# Mutating a nanobody against a Bacillus TRAG family protein

Target, a Bacillus TRAG family protein (possibly one domain of it): MESATNLLAGIILYLNQRHGNLYYLDLEKVREFVQQAKEKDPYLLELSELLKKDHPAYQMFSVLALSAKETRQGTISTLLRILDEQQEQYEKLEKQREYLGFQY

Starting nanobody: EVQLVESGGGLVQPGGSLRLSCTTSTSIAGLLMIGWYRQAPGKQRELVASILNGGNKYYADSMKGRFTISRDNARNTVFLEMNNLTTEDTAVYYCNANRLVGMIRLRIYWGQGTQVTVSS

The predicted pose of the binder on its target:
Amino acid sequence: MESATNLLAGIILYLNQRHGNLYYLDLEKVREFVQQAKEKDPYLLELSELLKKDHPAYQMFSVLALSAKETRQGTISTLLRILDEQQEQYEKLEKQREYLGFQY
Amino acid sequence: EVQLVESGGGLVQPGGSLRLSCTTSTSIAGLLMIGWYRQAPGKQRELVASILNGGNKYYADSMKGRFTISRDNARNTVFLEMNNLTTEDTAVYYCNANRLVGMIRLRIYWGQGTQVTVSS
Repeated sequence: MESATNLLAGIILYLNQRHGNLYYLDLEKVREFVQQAKEKDPYLLELSELLKKDHPAYQMFSVLALSAKETRQGTISTLLRILDEQQEQYEKLEKQREYLGFQY
Repeated sequence: EVQLVESGGGLVQPGGSLRLSCTTSTSIAGLLMIGWYRQAPGKQRELVASILNGGNKYYADSMKGRFTISRDNARNTVFLEMNNLTTEDTAVYYCNANRLVGMIRLRIYWGQGTQVTVSS
């Protein structure tokens, strides 16, 4: 989904700038960010007001925050589903890898 | 492991232009995002421009119209064309890339940086 992809990109760009010496970012941290946006309806608007207007995340967060609630919550839920599915697949593969590791 | 090598920095007069290049050791198609950040002395590192895998481009708003990011997938290279430079653009410019690793983690790569100095 294009809107969910744009939201993800905005979060990554924001976190990269805020924590510019990171070499890894667990998607669980991204998920926690997205969950806050789901639970606090004004969260994206409030966050956009803290950003400088020239940051690309400002545009992404403010456009989504000003959209209809159903569209905003639909985009957030789509991104959460994607992140949850990715985590479930990881957990499956880690269980398989641990089984194979015991055999070696 | 992904290596990022920047080039194209240097000394330029105000109003001038430079083109930065970032060459990757892997296919750009395998990266989630690749782009440019910069850091001036005593300031925090800030986003300049970035390209997503799908081709969408993101710029800090103050860079729009002056800076253009582009990519050449065949040469594994991302470019930043900088026009109408001012002394405020003086900084070390870093190439940055993100790749999804192990399905749940983004690996973040930084180049060593290239110095851009705008001075009369």

The target site includes an N-terminal helix (E2 to Q17), a loop and strand (L22 to D26), the region from K53 to M60, and a later helix (L83 to L93). All structures and outcomes here are computed, so any change in binding is a prediction rather than a measurement.

Each round mutates the best sequence so far, called the working design, and is compared with it. Nanobody numbering is sequential along the chain.

## Round 1: L100R+L106T

Two CDR3 leucines become polar. The starting nanobody has no reliable pose, so neither has assignable contacts. The modelled interface deteriorates, and with the mutant also unplaced, there is no structural explanation.

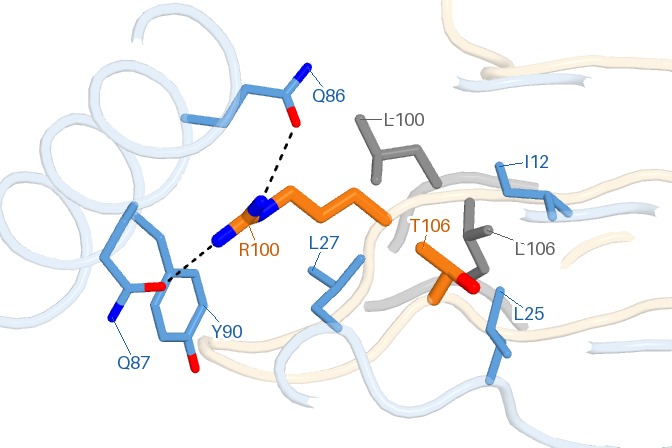
L100R+L106T near target I12, L25, L27 and Y90, with old side chains gray, new ones orange and target residues blue. Each close-up shows one of several predicted models, with close polar atoms joined by dashes; the description keeps to bonds found in a majority of the models.

## Round 2: M33I+I108R

CDR1 takes a branched side chain and CDR3 a positive charge, at positions without known partners. The modelled interface deteriorates. No dependable pose emerges, and the pair is dropped.

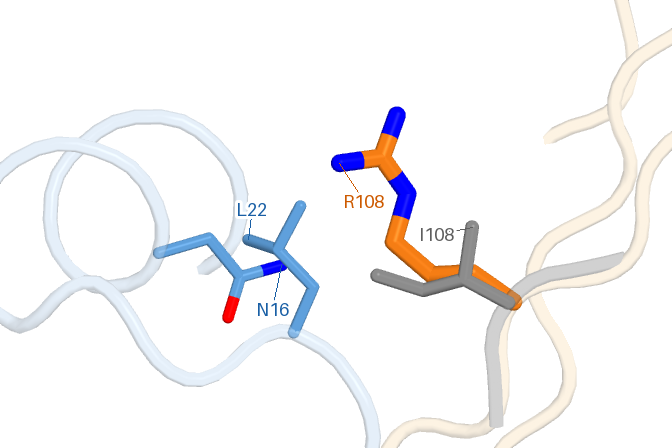
I108R near target N16 and L22, with the old binder overlaid on the new pose.

## Round 3: Y59H+I108V

Y59 in CDR2 and I108 both shrink from residues whose contacts are unknown. Again the modelled interface deteriorates, and the docking remains uncertain.

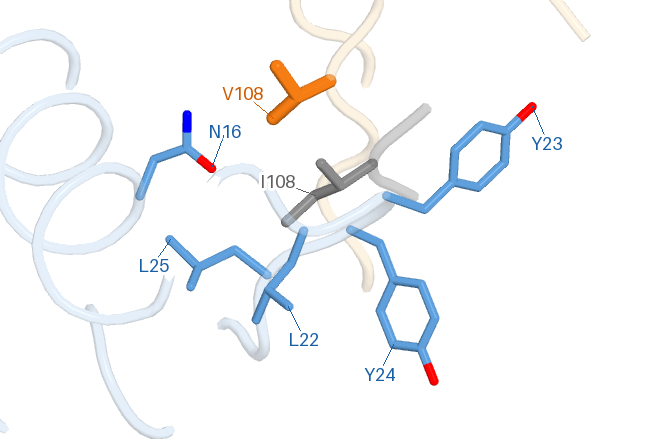
I108V beside target N16 and L22 to L25.

## Round 4: N98L+L100T

This pair moves hydrophobic character from position 100 to 98 in the still unplaced CDR3. The modelled interface deteriorates, with no trustworthy contacts to say why.

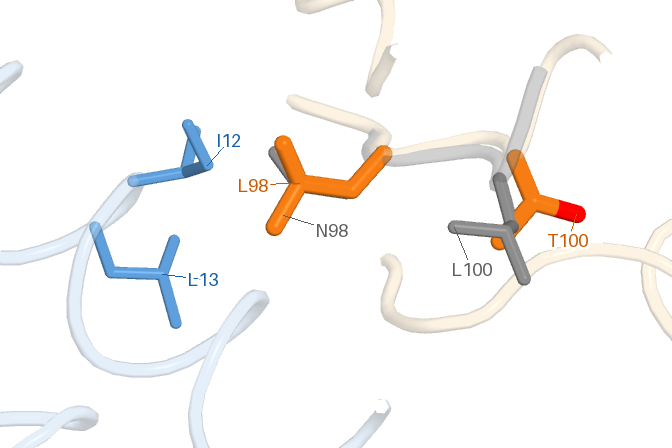
N98L+L100T near target I12 and L13, with the old binder overlaid on the new pose.

## Round 5: N98Q+G102D

An amide lengthens and a flexible glycine becomes acidic, neither having an established partner. The result is a deterioration of the modelled interface, still without a settled pose.

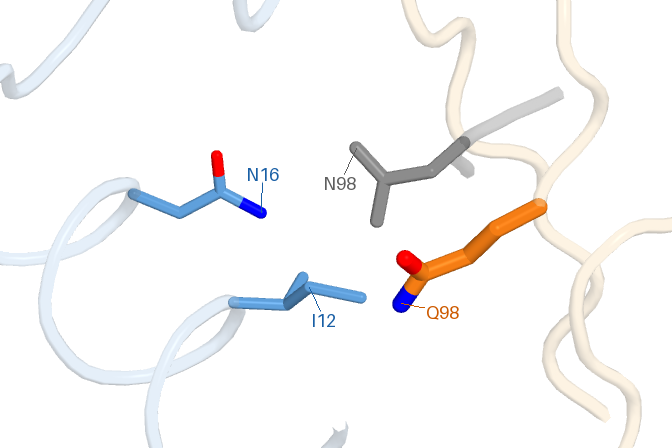
N98Q near target I12 and N16.

## Round 6: Y58S+I108L

CDR2 loses an aromatic ring and I108 becomes its isomer, both from undefined surroundings. The modelled interface deteriorates. The pose stays unresolved, and the two effects cannot be separated.

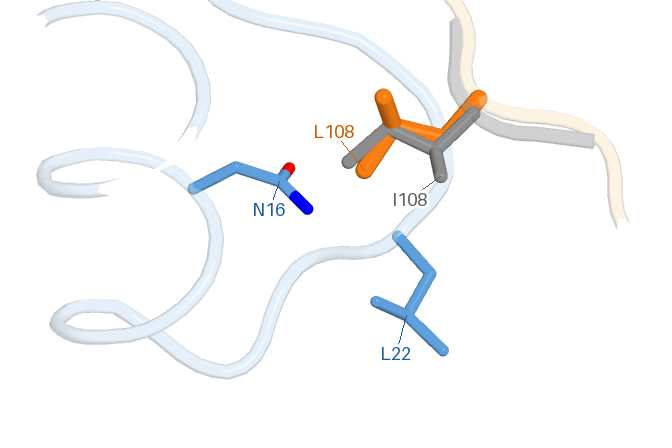
I108L near target N16 and L22, with the old binder overlaid on the new pose.

## Round 7: Y59H+I108P

Y59H returns alongside a proline, which restricts the backbone and removes its NH. The original residues still lack assignable contacts. The modelled interface deteriorates, and this mutant cannot be placed reliably either.

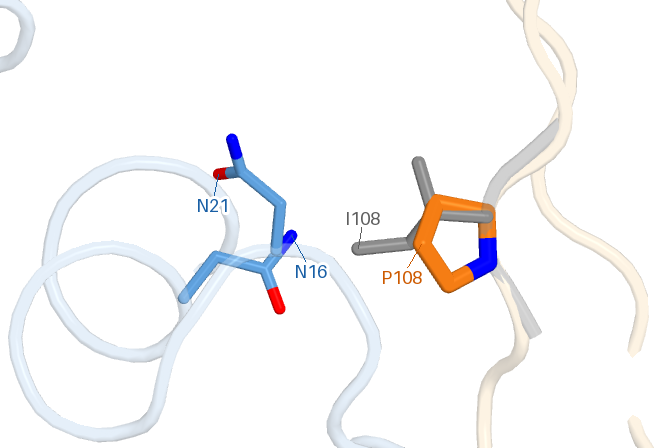
I108P near target N16 and N21.

## Round 8: L106W

A CDR3 leucine with no known partner becomes a bulky tryptophan. The modelled interface deteriorates without a credible pose, so the starting sequence remains the working design.

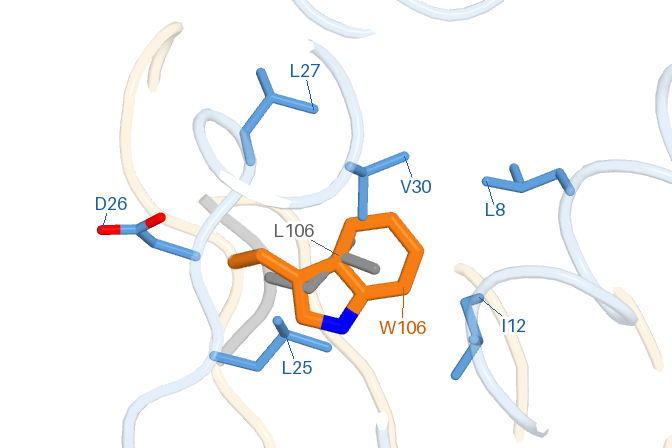
L106W among target L8, I12, L25, D26, L27 and V30.

## Round 9: I108F

I108, whose neighbours are still undefined, becomes aromatic. The modelled interface improves greatly, a confident pose appears, and I108F enters the working design.

F108 rests against target I12, N16 and L22 to L25, and its backbone hydrogen-bonds to that of target Y23. The ring probably fills the largely hydrophobic space between helix and strand, anchoring CDR3. Arginine, valine, leucine and proline gave no such pose, although each came with a second mutation.

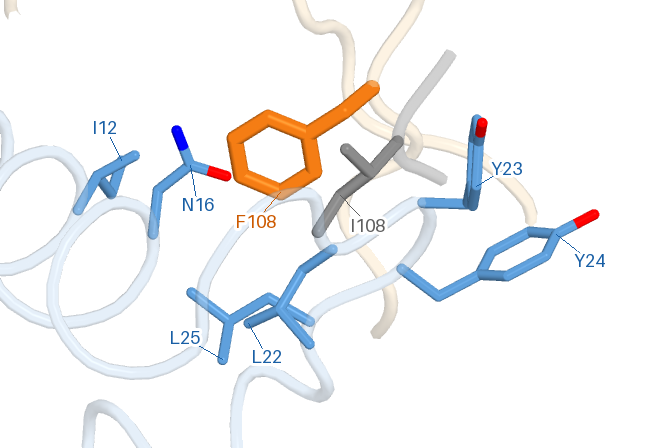
I108F with target I12, N16 and L22 to L25.

## Round 10: Y58M+M103G

Binder Y58 contacts target L13, P56 and M60 and hydrogen-bonds to the backbone of H55 and P56. Binder M103 lies against target Q89, Y90 and L93, with a backbone hydrogen bond to Q86. The modelled interface deteriorates, so both stay as they were.

M58 reaches target A9, L13 and M60 but gives up P56 and the hydrogen bonds. G103 only grazes target L27, Q86 and Y90. Either loss could be responsible.

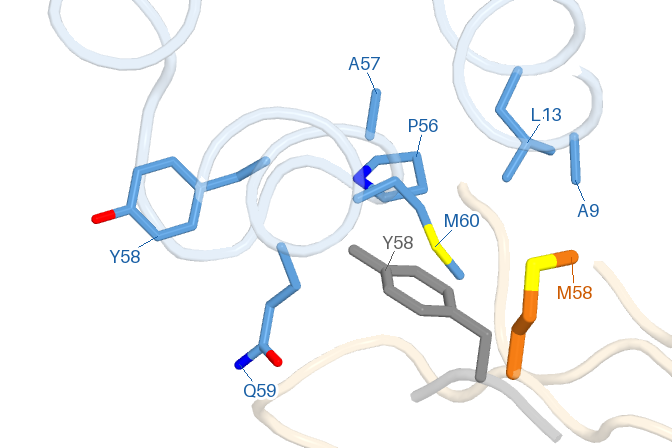
Y58M with the target's A9, L13 and P56 to M60.

## Round 11: R105I

R105 in CDR3 leans on target Y24 and forms a salt bridge with D26. With isoleucine, the modelled interface deteriorates.

I105 touches both target residues but cannot pair with the charge. Binder Y37, N56 and Y58 gain hydrogen bonds elsewhere, which apparently do not make up for the salt bridge. R105 stays.

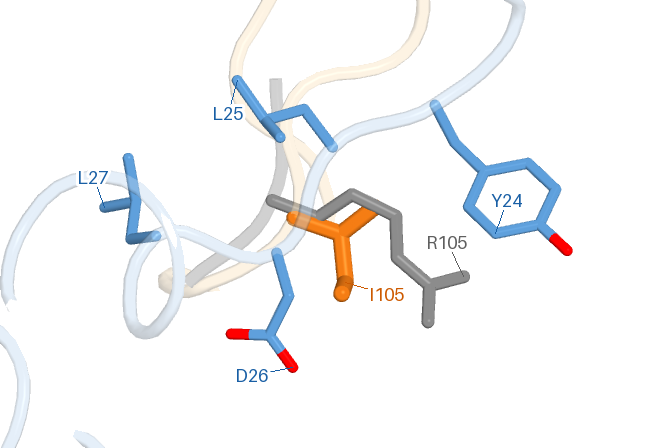
R105I beside target Y24 to L27.

## Round 12: Y58F+Y59L

Binder Y58 loses the hydroxyl from its ring, which sits by target L13, P56 and M60. Binder Y59, only brushing target Q59, becomes leucine. The modelled interface improves, and both mutations are carried forward.

F58 gives up the hydrogen bonds but adds target A9, G10 and A57 to its packing, while L59 just skims P56. Binder Y37 and N56 gain hydrogen bonds to target N16 and N6, and binder E46 no longer sits near the like-charged target D54. A plain ring may settle better into this nonpolar patch, though neither mutation is tested alone.

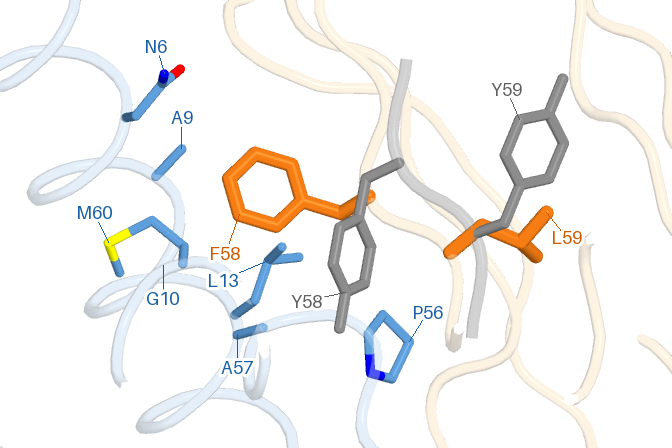
Y58F+Y59L with target N6, A9, G10, L13, P56, A57 and M60.

## Round 13: I104R

I104 in CDR3 packs against target Q87 and Y90 and shares a backbone hydrogen bond with L27. Arginine makes the modelled interface deteriorate sharply and is rejected.

The backbone bond survives, but the side-chain packing disappears, and binder S50 and F58 lose contacts with the target's N-terminal helix. A long, charged residue seems to fit poorly enough to disturb the wider pose.

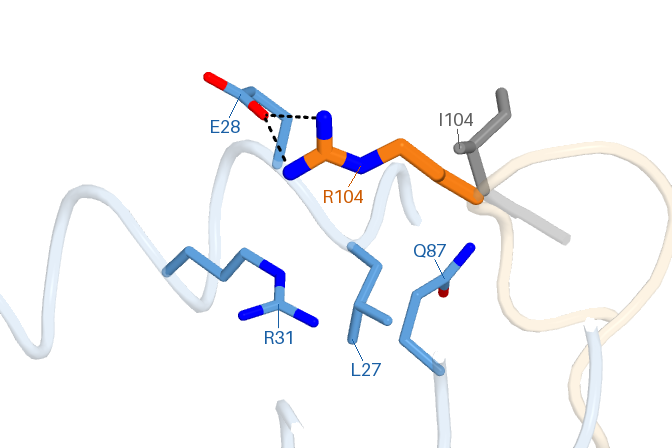
I104R near target L27, E28, R31 and Q87, with the old binder overlaid on the new pose.

## Round 14: M103G

This mutation now comes alone, removing the side chain that covers target Q89, Y90 and L93. The modelled interface deteriorates.

G103 makes only glancing contact with target L27 and Q86, and the backbone hydrogen bond to Q86 is gone. Methionine, which is retained, probably both buries helix surface and steadies the loop.

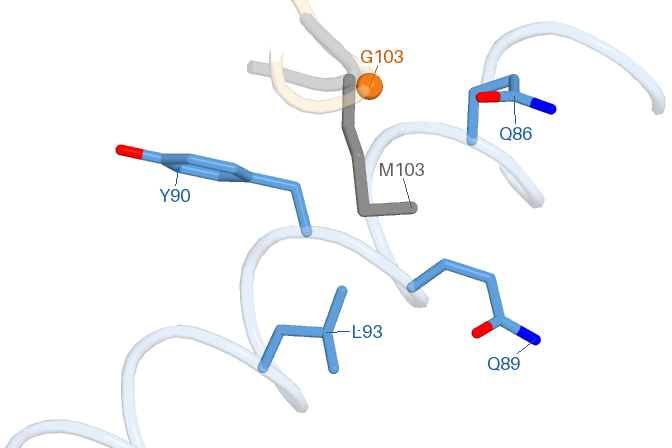
M103G with target Q86, Q89, Y90 and L93.

## Round 15: I104L

Leucine replaces the isoleucine lying against target Q87 and Y90. Conservative as the swap is, the modelled interface deteriorates, and I104 stays.

L104 keeps that packing and the backbone bond to target L27, and even adds Q86, so the contacts do not explain the result. Isoleucine's β-branching may better support an extended backbone.

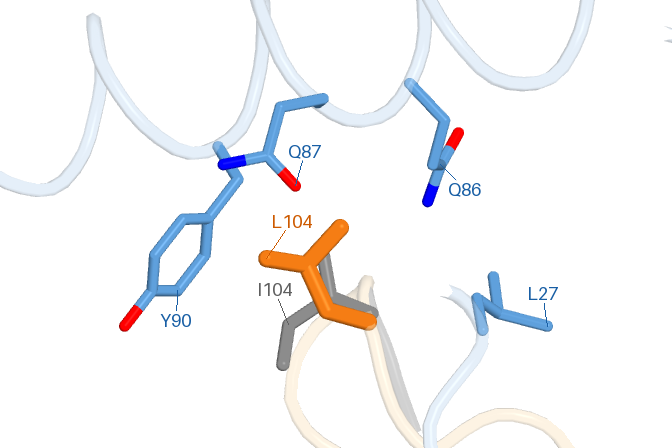
I104L with target L27, Q86, Q87 and Y90.

## Round 16: G54N+N56T

In CDR2, G54 has no steady partner and N56 hydrogen-bonds to target N6. The modelled interface is essentially unchanged, so the working design stands.

N54 brushes target T5 and N6, while T56 trades the hydrogen bond for packing on N6. This edge appears tolerant, unless the two effects cancel.

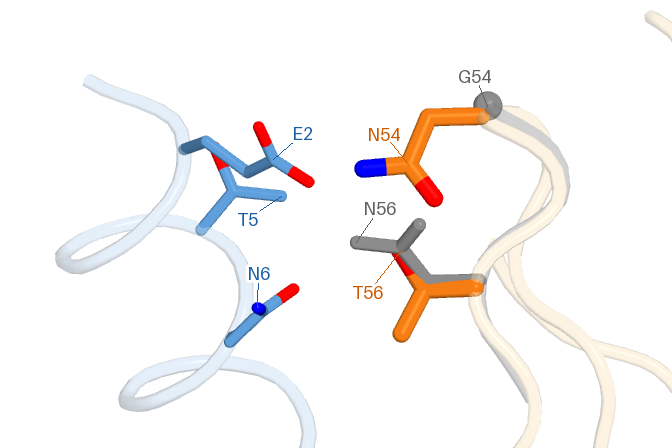
G54N+N56T near target E2, T5 and N6.

## Round 17: L32F+L106W

L32 in CDR1 scarcely reaches target I12. Binder L106 contacts target I12, L25 and L27, bonding backbone to backbone with L25. The modelled interface improves, and both mutations join the working design.

F32 spreads over target T5, L8, A9 and I12. W106 keeps the backbone bond and packs against target L8, I12, L27 and V30. The larger rings plausibly cover this hydrophobic surface more fully, but the credit cannot be divided. L106W fared worse alone in round 8, so its value may depend on F32 or on an already anchored pose.

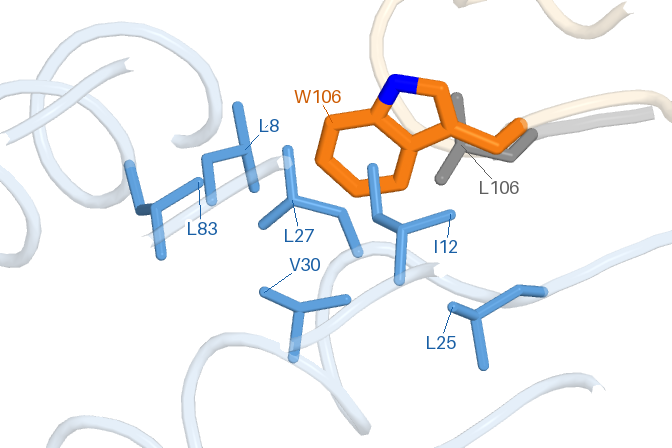
L106W among target L8, I12, L25, L27, V30 and L83.

## Round 18: F58W

Binder F58, nestled among target A9, G10, L13, P56, A57 and M60, grows to tryptophan. The modelled interface deteriorates, and F58 is kept.

W58 retains only target P56, and binder S50, A60 and M103 lose interactions too. The indole is probably too large for this patch and shifts the nanobody.

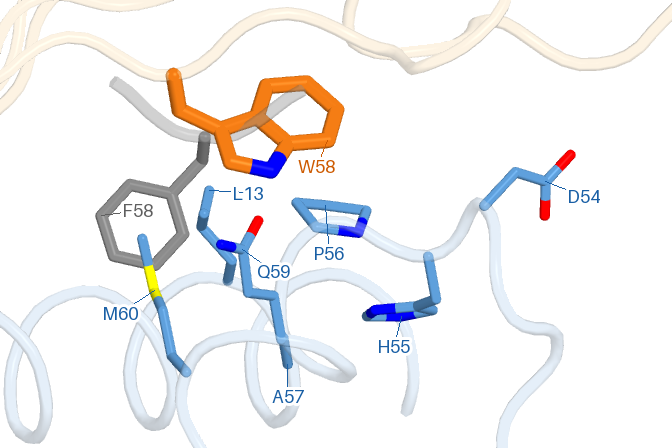
F58W with target L13, D54 to A57, Q59 and M60.

## Round 19: F32W

The same enlargement is made at binder F32, which covers target T5, L8, A9 and I12. The modelled interface holds about level, and F32 remains.

W32 keeps all but T5. Binder L47 gains a backbone hydrogen bond to target Q17, while binder L100 loses target Q86. There seems to be room for a bigger ring, but no clear benefit.

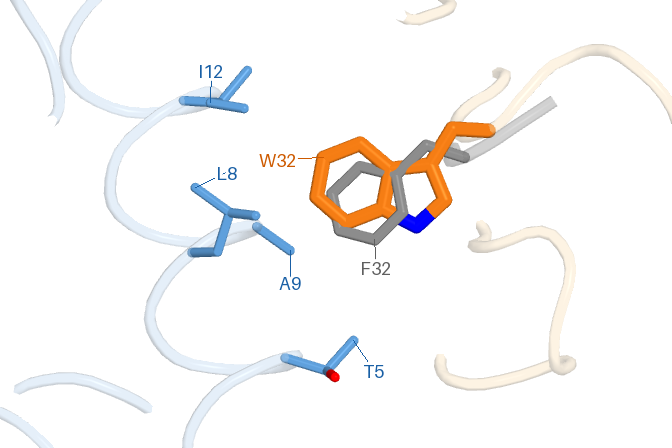
F32W with target T5, L8, A9 and I12.

## What this target wants from a binder

The best design comes from round 17, carries L32F+Y58F+Y59L+L106W+I108F, and has a confidently modelled interface that is greatly improved over the start.

Final sequence: EVQLVESGGGLVQPGGSLRLSCTTSTSIAGLFMIGWYRQAPGKQRELVASILNGGNKFLADSMKGRFTISRDNARNTVFLEMNNLTTEDTAVYYCNANRLVGMIRWRFYWGQGTQVTVSS

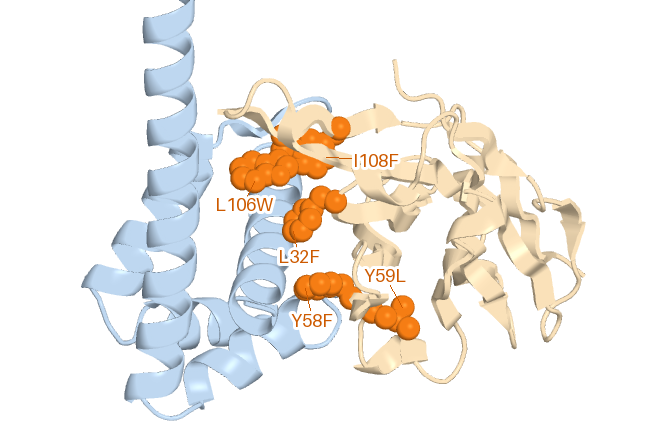
The final complex, with the target pale blue, the binder pale orange and the mutated side chains as orange spheres.

The predictions favor a CDR3 running along the target's strand, with backbone hydrogen bonds from binder positions 104, 106 and 108 to target L27, L25 and Y23. Phenylalanine at 108 has the strongest support. Around it, they favor methionine at 103 and isoleucine at 104 against target Y90, and arginine at 105 opposite target D26.

On the target's N-terminal helix, they favor aromatics at binder 32 and 106, supported as a pair, and phenylalanine at 58, supported together with L59. The binder's 54 and 56 look more permissive.

The changes to avoid, according to the predictions, are glycine at 103, arginine or even leucine at 104, an isoleucine that removes the charge at 105, and tryptophan at 58. Larger rings appear useful only where the target has room for them.